# Mutating a minibinder against a HicB family antitoxin

The target is a type II toxin-antitoxin system HicB family antitoxin from Bacteroidota.

Target sequence: MSKKGQYRGILTGKKFMHKIRLRLYIWSEDKVFFVYAPALDLTGYGNTETEAKDSFTHILQETVSYMENKDTLFDELERLGWTTNRTKRRVKAPDIKEMKEDNEEFRIISSKPNVKTIDESLELAI

Starting binder: MSEAEELIRLIEEILEEFVASGRMSQAEIDYLLERLRSRVSDISDAIEIASKMERAANRFFGRTPEGRKEFRELRQIFREAVVEVRRAQQ

Every structure and binding outcome here comes from computation, not experiment.

## Helices 3 and 4 and the loop between them

Q: Consider R59Q+R75Q. Binder R59, in helix 3, rests on target Y66; R75, in helix 4, forms salt bridges with target D41 and E105 and hydrogen-bonds to D41's backbone. Does predicted binding rise, fall or hold?

A: It rises, and this variant becomes the current lead. Q59 still meets target Y66, and Q75 keeps the backbone bond without the salt bridges. Neutral glutamines may ease crowding among the binder's arginines, though neither mutation is tested alone.

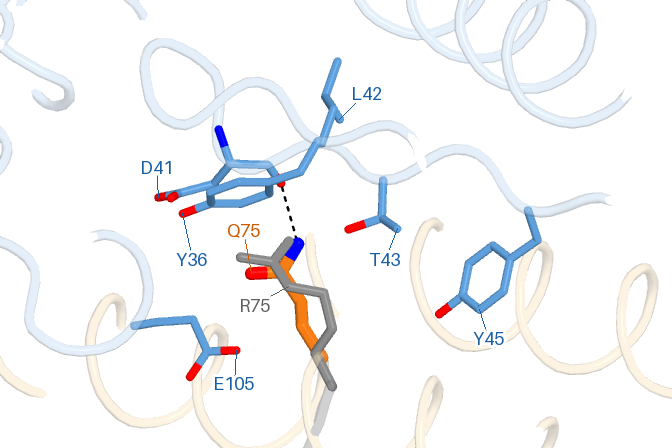
R75Q near target D41, T43 and E105, with the old side chain gray, the new one orange and target residues blue. In every panel, a dashed line is a polar contact in that particular model; only those that persist from model to model count as bonds in the text.

Q: Claim: I47Y+R72E+R79T is predicted to outbind the current lead. Binder I47 lies on target Y45 and G46, R72 pairs with target D41, and R79 covers target W27, F34, T43 and Y45. Agree or disagree?

A: Disagree; it fares far worse, with no reliable docking. Glutamate probably repels target D41, and threonine may be too short to replace arginine, but the effects cannot be separated.

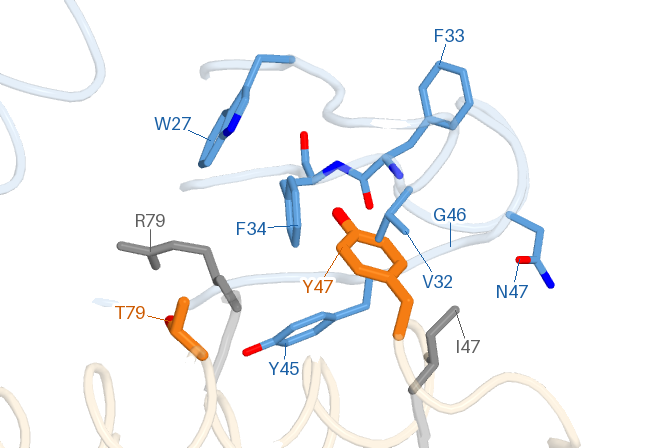
R79T and I47Y overlaid on the earlier design's pose, near target W27, F34 and Y45.

Q: Does R63I+F78R weaken the modelled interaction? Binder R63, in the loop, only grazes target R79, and F78 only grazes target Y45.

A: Yes, severely, and no dependable complex emerges. Such faint contacts don't explain it; replacing F78 with a charged residue might disturb the binder's own packing.

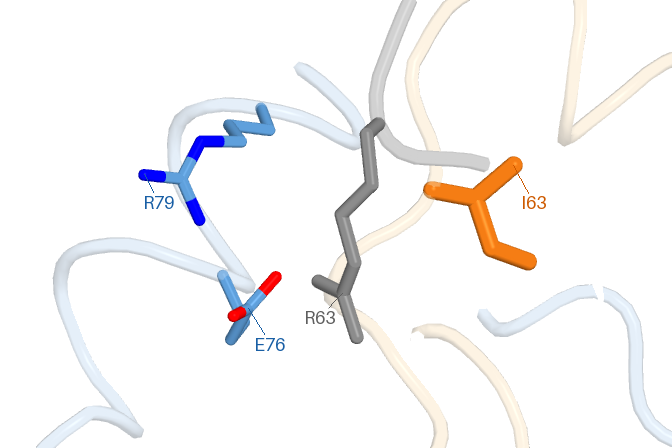
R63I beside target E76 and R79.

Q: Consider I47F+S51A+R63D. Binder I47 sits on target Y45 and G46, S51 brushes target Y45, S55 and I59, and R63 skims target R79. Which way does predicted binding move?

A: Up, and these mutations join R59Q+R75Q in the current lead. F47 spreads across target V32, Y45, G46 and N47, A51 settles on target Y45, and D63 meets target R79. Binder K52 also gains a salt bridge to target E62. Fuller nonpolar coverage and an acid facing arginine are both plausible contributors.

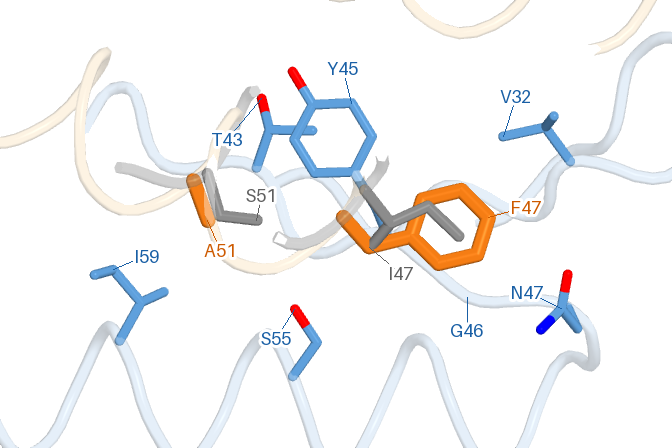
I47F and S51A around target V32, Y45, G46 and N47.

## The edges of the interface

Q: Claim: K52I+R68K+Q90Y improves predicted binding. Binder K52 pairs with target E62, R68 pairs with target D41 and leans on target R79, and terminal Q90 hardly reaches target D30. Agree or disagree?

A: Disagree; it does worse, so the current lead stands. I52 and Y90 make only glancing contact, while K68 hydrogen-bonds to the backbone of target R79. Losing the salt bridges to target E62 and D41 is the likely cost.

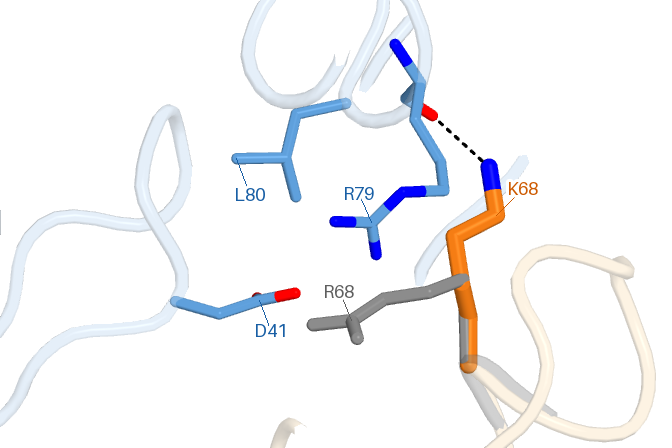
R68K near target D41, R79 and L80.

Q: Does R55I+R86Y weaken predicted binding? Binder R55 rests on target T63; R86 touches target V32 and hydrogen-bonds to target N47 and the K31 backbone.

A: Yes, it does. I55 shifts onto target I59 and E62, and Y86 lies against target K31 and V32 without arginine's hydrogen bonds. The new packing apparently fails to repay what is lost, though either mutation could be responsible.

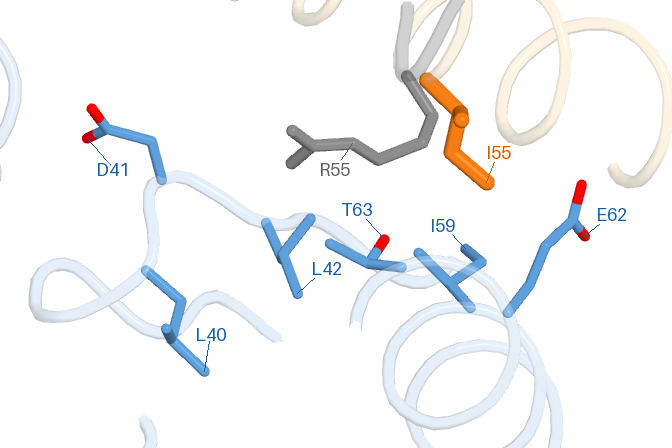
R55I near target I59, E62 and T63.

Q: Consider I43F+R86Y. Binder I43, in a loop, has no lasting target contact, while R86 bonds to target K31 and N47. Is predicted binding raised, lowered or preserved?

A: Preserved, and the current lead stays. F43 remains off the target, Y86 keeps only target V32, and binder V83 also picks up V32. R86's hydrogen bonds therefore seem dispensable, at least alongside I43F.

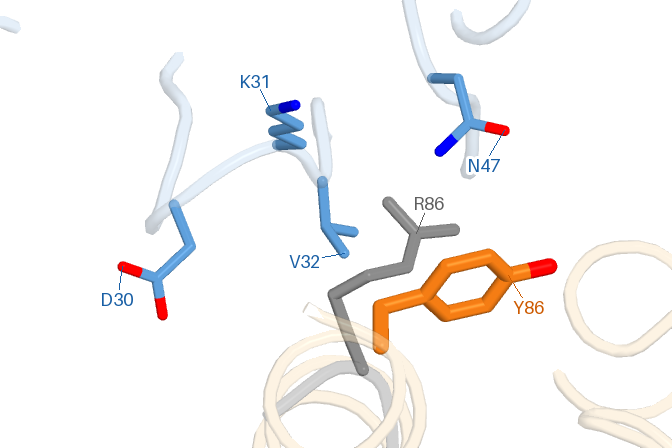
R86Y near target K31, V32 and N47.

Q: Claim: F47S+E54W is a better predicted binder. Binder F47 covers target V32, Y45, G46 and N47, and E54 hydrogen-bonds to target Y45. Agree or disagree?

A: Disagree; it is much worse. S47 offers only a bond to the backbone of target Y45, W54 scarcely reaches target D41 and T43, and binder A51 loses Y45. Stripping both packing and a side-chain hydrogen bond from that tyrosine probably accounts for the drop.

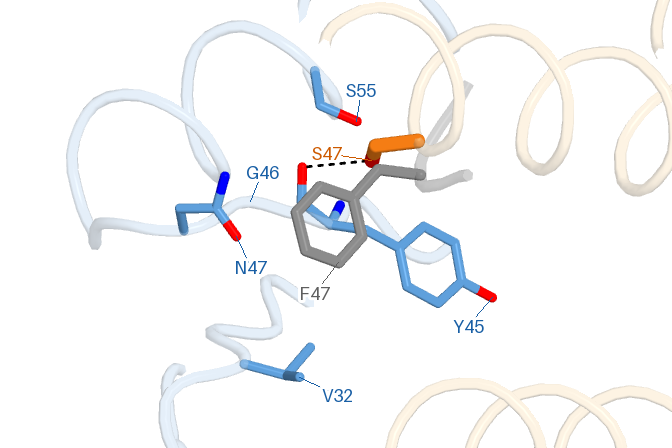
F47S beside target V32, Y45, G46 and N47.

Q: Does A46V+R55I loosen the modelled interaction? Binder A46, in helix 3, makes no consistent target contact, and R55 lies against target T63.

A: Yes, it loosens. V46 stays clear of the target, I55 again moves to target I59 and E62, and binder A51 leaves target Y45. Suspicion falls on R55I, now seen with different partners, although it is never isolated.

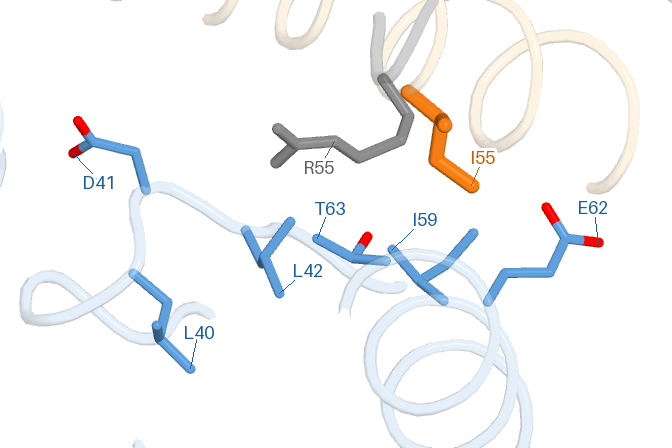
R55I with target I59, E62 and T63.

Q: Consider G62T+Q76R. Binder G62, in a loop, has no persistent target contact, and Q76, in helix 4, just brushes target E105. What happens to predicted binding?

A: It stays about level, and neither mutation is kept. R76 forms a salt bridge with target E105, but binder A50 loses target Y45 and binder R79 loses its bond to target T43. The gain and losses may cancel.

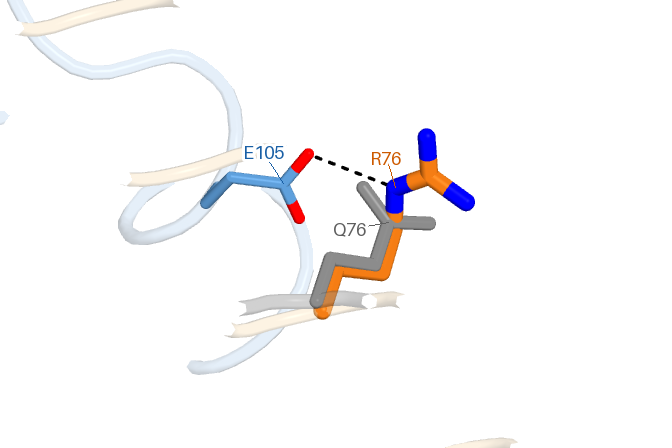
Q76R beside target E105.

## Helix 4 and its neighbours

Q: Claim: R79K+V82M+R87K beats the current lead in prediction. Binder R79 spans target W27, F34, T43 and Y45, V82 touches target V32 and Y45, and R87 pairs with target D30. Agree or disagree?

A: Disagree; it falls far behind and cannot be placed reliably on the target. Charge is conserved, so shape probably matters: lysine lacks arginine's flat, hydrogen-bonding tip, and methionine may crowd valine's spot.

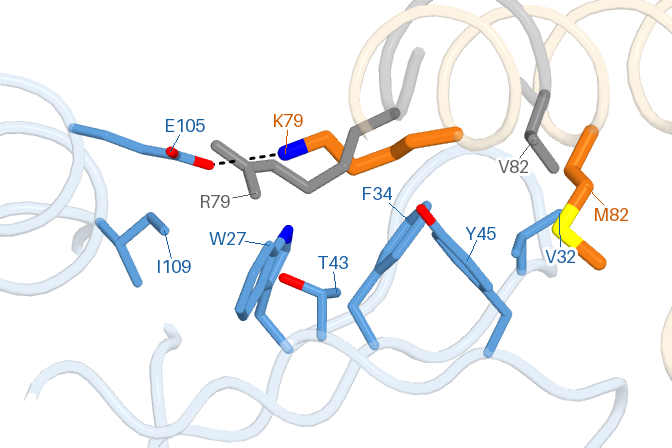
R79K and V82M near target W27, V32, F34 and Y45.

Q: Does I14V+R86Y weaken predicted binding? Binder I14, in helix 1, has no regular target contact; R86 engages target K31, V32 and N47.

A: Yes, greatly. Y86 again retains only target V32, and binder V83 trades target D30 for V32. Since R86Y is tolerated alongside I43F, the contacts hardly explain this; I14V may loosen the binder's core.

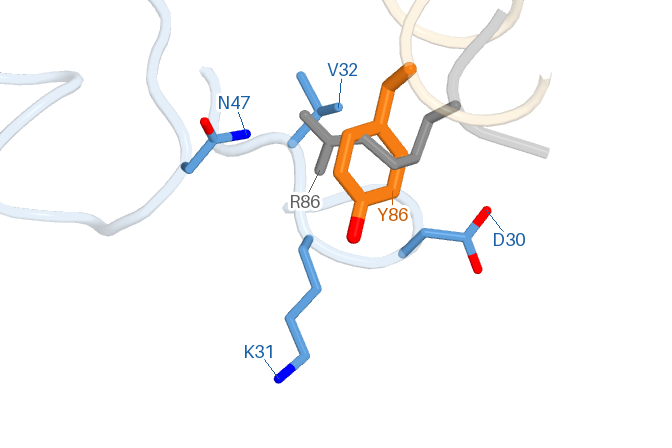
R86Y with target D30, K31, V32 and N47.

Q: Consider R55I+Q75R+F78L. Binder R55 touches target T63, Q75 bonds to the backbone of target D41, and F78 skims target Y45. Does predicted binding rise, fall or hold?

A: It falls sharply. R75 regains salt bridges to target D41 and E105 and bonds to target T43, I55 meets target I59 and E62, and L78 remains marginal. Binder A51, K52 and D63 lose their hold on target Y45, E62 and R79 respectively. Those losses may outweigh the added salt bridges.

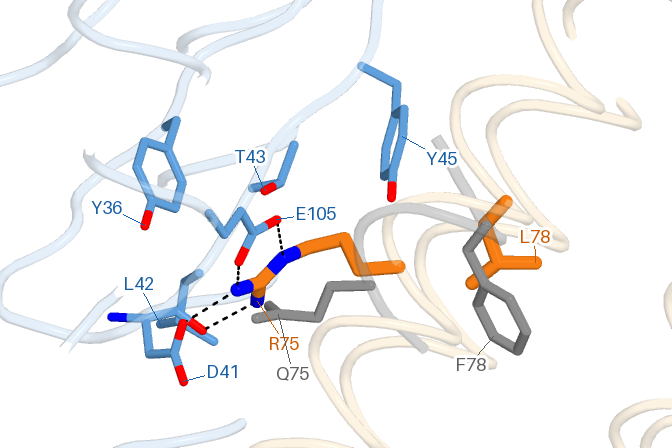
Q75R and F78L near target D41, T43, Y45 and E105.

Q: Claim: A50G+R72K strengthens modelled binding. Binder A50 sits on target Y45, and R72 pairs with target D41 while resting on N103 and E105. Agree or disagree?

A: Disagree; it is far worse, with no trustworthy binding arrangement. Glycine removes a methyl group from the contact and may destabilize helix 3, while lysine may bridge this acidic patch less well. Either could suffice.

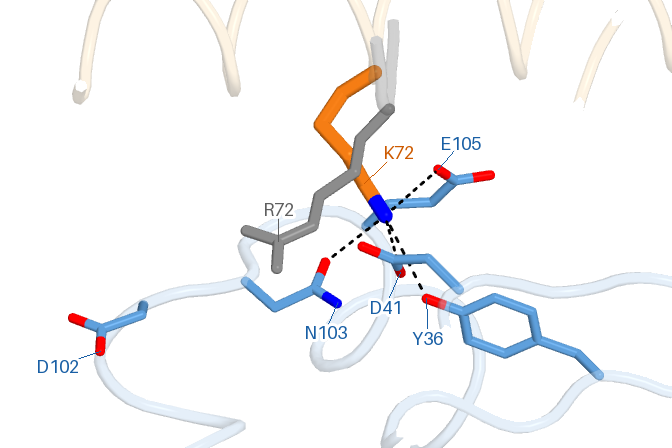
R72K near target D41, N103 and E105.

## Charged and aromatic contacts across the binding face

Q: Does R55I+D63R+R86Q weaken the predicted interaction? Binder R55 meets target T63, D63 meets target R79, and R86 bonds to target K31 and N47.

A: Yes, by a wide margin. I55 again lies on target I59 and E62, and Q86 keeps target V32 and N47 but loses K31. R63 pairs with target E76 yet sits close to positively charged target R79. That repulsion may compound any cost of R55I.

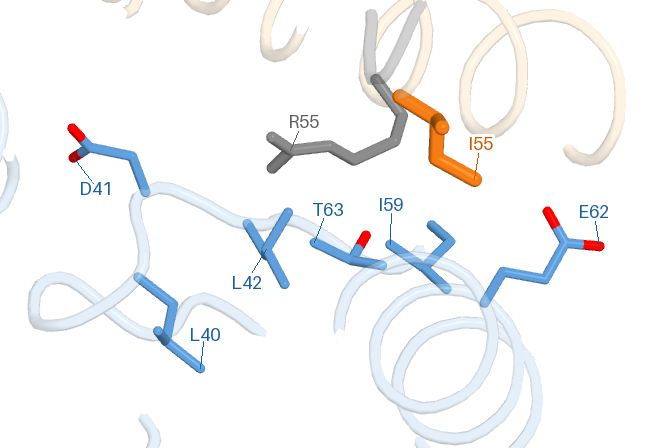
R55I among target I59, E62 and T63.

Q: Consider E73R+R79Y. Binder E73 is only faintly in touch with target E105; R79 lies over target W27, F34 and Y45 and hydrogen-bonds to T43. Is predicted binding raised, lowered or preserved?

A: Lowered a great deal, and the docking becomes uncertain. Threonine, lysine and tyrosine at binder position 79 all accompany this outcome, suggesting that the site needs arginine's reach and hydrogen bonding, though other mutations are always present.

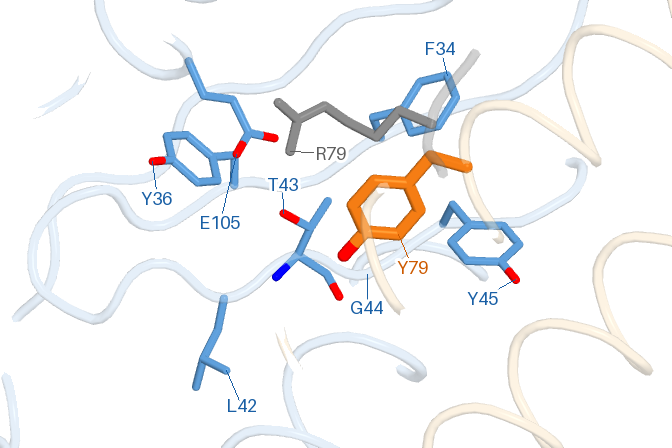
R79Y near target F34, T43 and Y45.

Q: Claim: F47R+R68M+Q90D is predicted to bind better. Binder F47 covers the patch around target V32 and Y45, R68 pairs with target D41, and Q90 grazes target D30. Agree or disagree?

A: Disagree; it does far worse and finds no convincing position. Arginine probably suits that largely nonpolar patch poorly, and methionine cannot form a salt bridge.

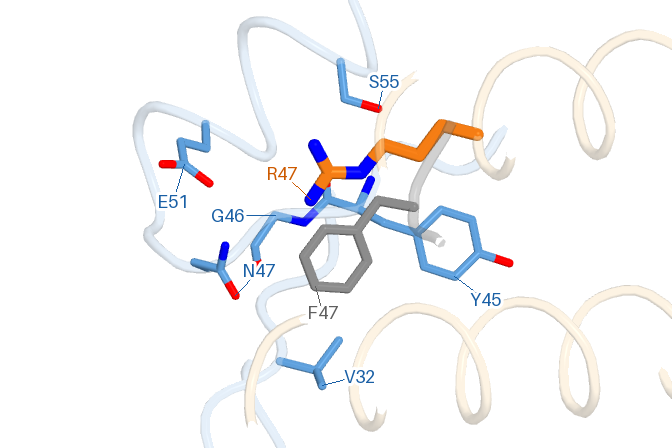
F47R overlaid on the earlier design's pose, near target V32, Y45 and N47.

Q: Does E54T+R72E+V83F weaken modelled binding? Binder E54 bonds to target Y45, R72 pairs with target D41, and V83 nestles against target E29, D30 and F34.

A: Yes, drastically, leaving no reliable complex. R72E again points an acid toward an acidic patch, a likely source of repulsion. Shorter T54 and bulkier F83 may also contribute.

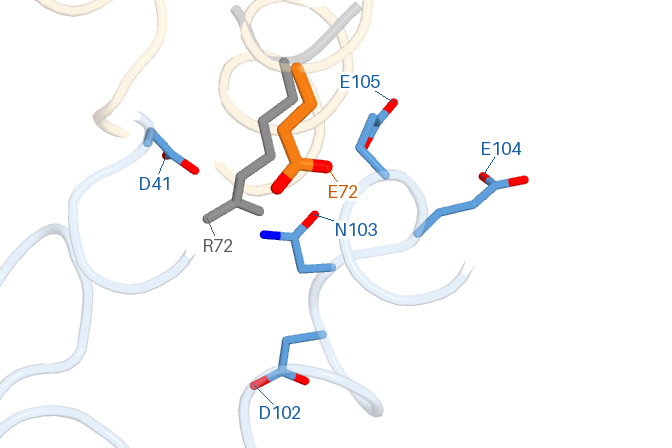
R72E overlaid on the earlier design's pose, near target D41, D102, N103 and E105.

## The whole interface

The best design overall carries I47F+S51A+R59Q+R63D+R75Q. It is predicted to bind far better than the starting design, with a confidently modelled interface.

Final binder: MSEAEELIRLIEEILEEFVASGRMSQAEIDYLLERLRSRVSDISDAFEIAAKMERAANQFFGDTPEGRKEFRELQQIFREAVVEVRRAQQ

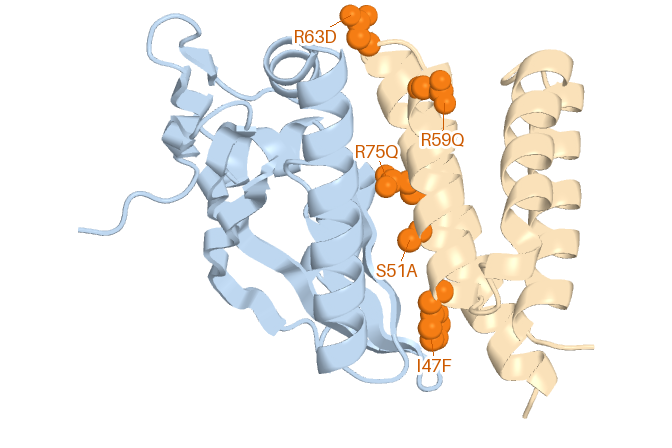
The final complex, with the target pale blue, the binder pale orange and side chains that differ from the start as orange spheres.

What does this target want? Because mutations come in groups, preferences at single positions are inferences.

The predictions favor close coverage of the target's strands around V32, F34 and Y45. The binder supplies it with phenylalanine at 47, alanines at 50 and 51, valines at 82 and 83, and a hydrogen bond from E54. Arginine at binder position 79 appears especially hard to replace, lying across the target's aromatic rings while bonding to T43.

Around target D41 and E105, the predictions favor binder arginines at 68 and 72, with neutral glutamine sufficient at 75. At the edges, binder K52 faces target E62, R87 faces target D30, and D63 faces target R79. Binder R86 appears more negotiable.

The predictions argue against an acid at binder position 72, serine or arginine at 47, isoleucine at 55, and assuming that lysine can stand in for arginine. They also suggest leaving binder I14 and F78 alone, since these may support the fold. An extra salt bridge is no guarantee of better predicted binding, particularly when packing on target Y45 is lost.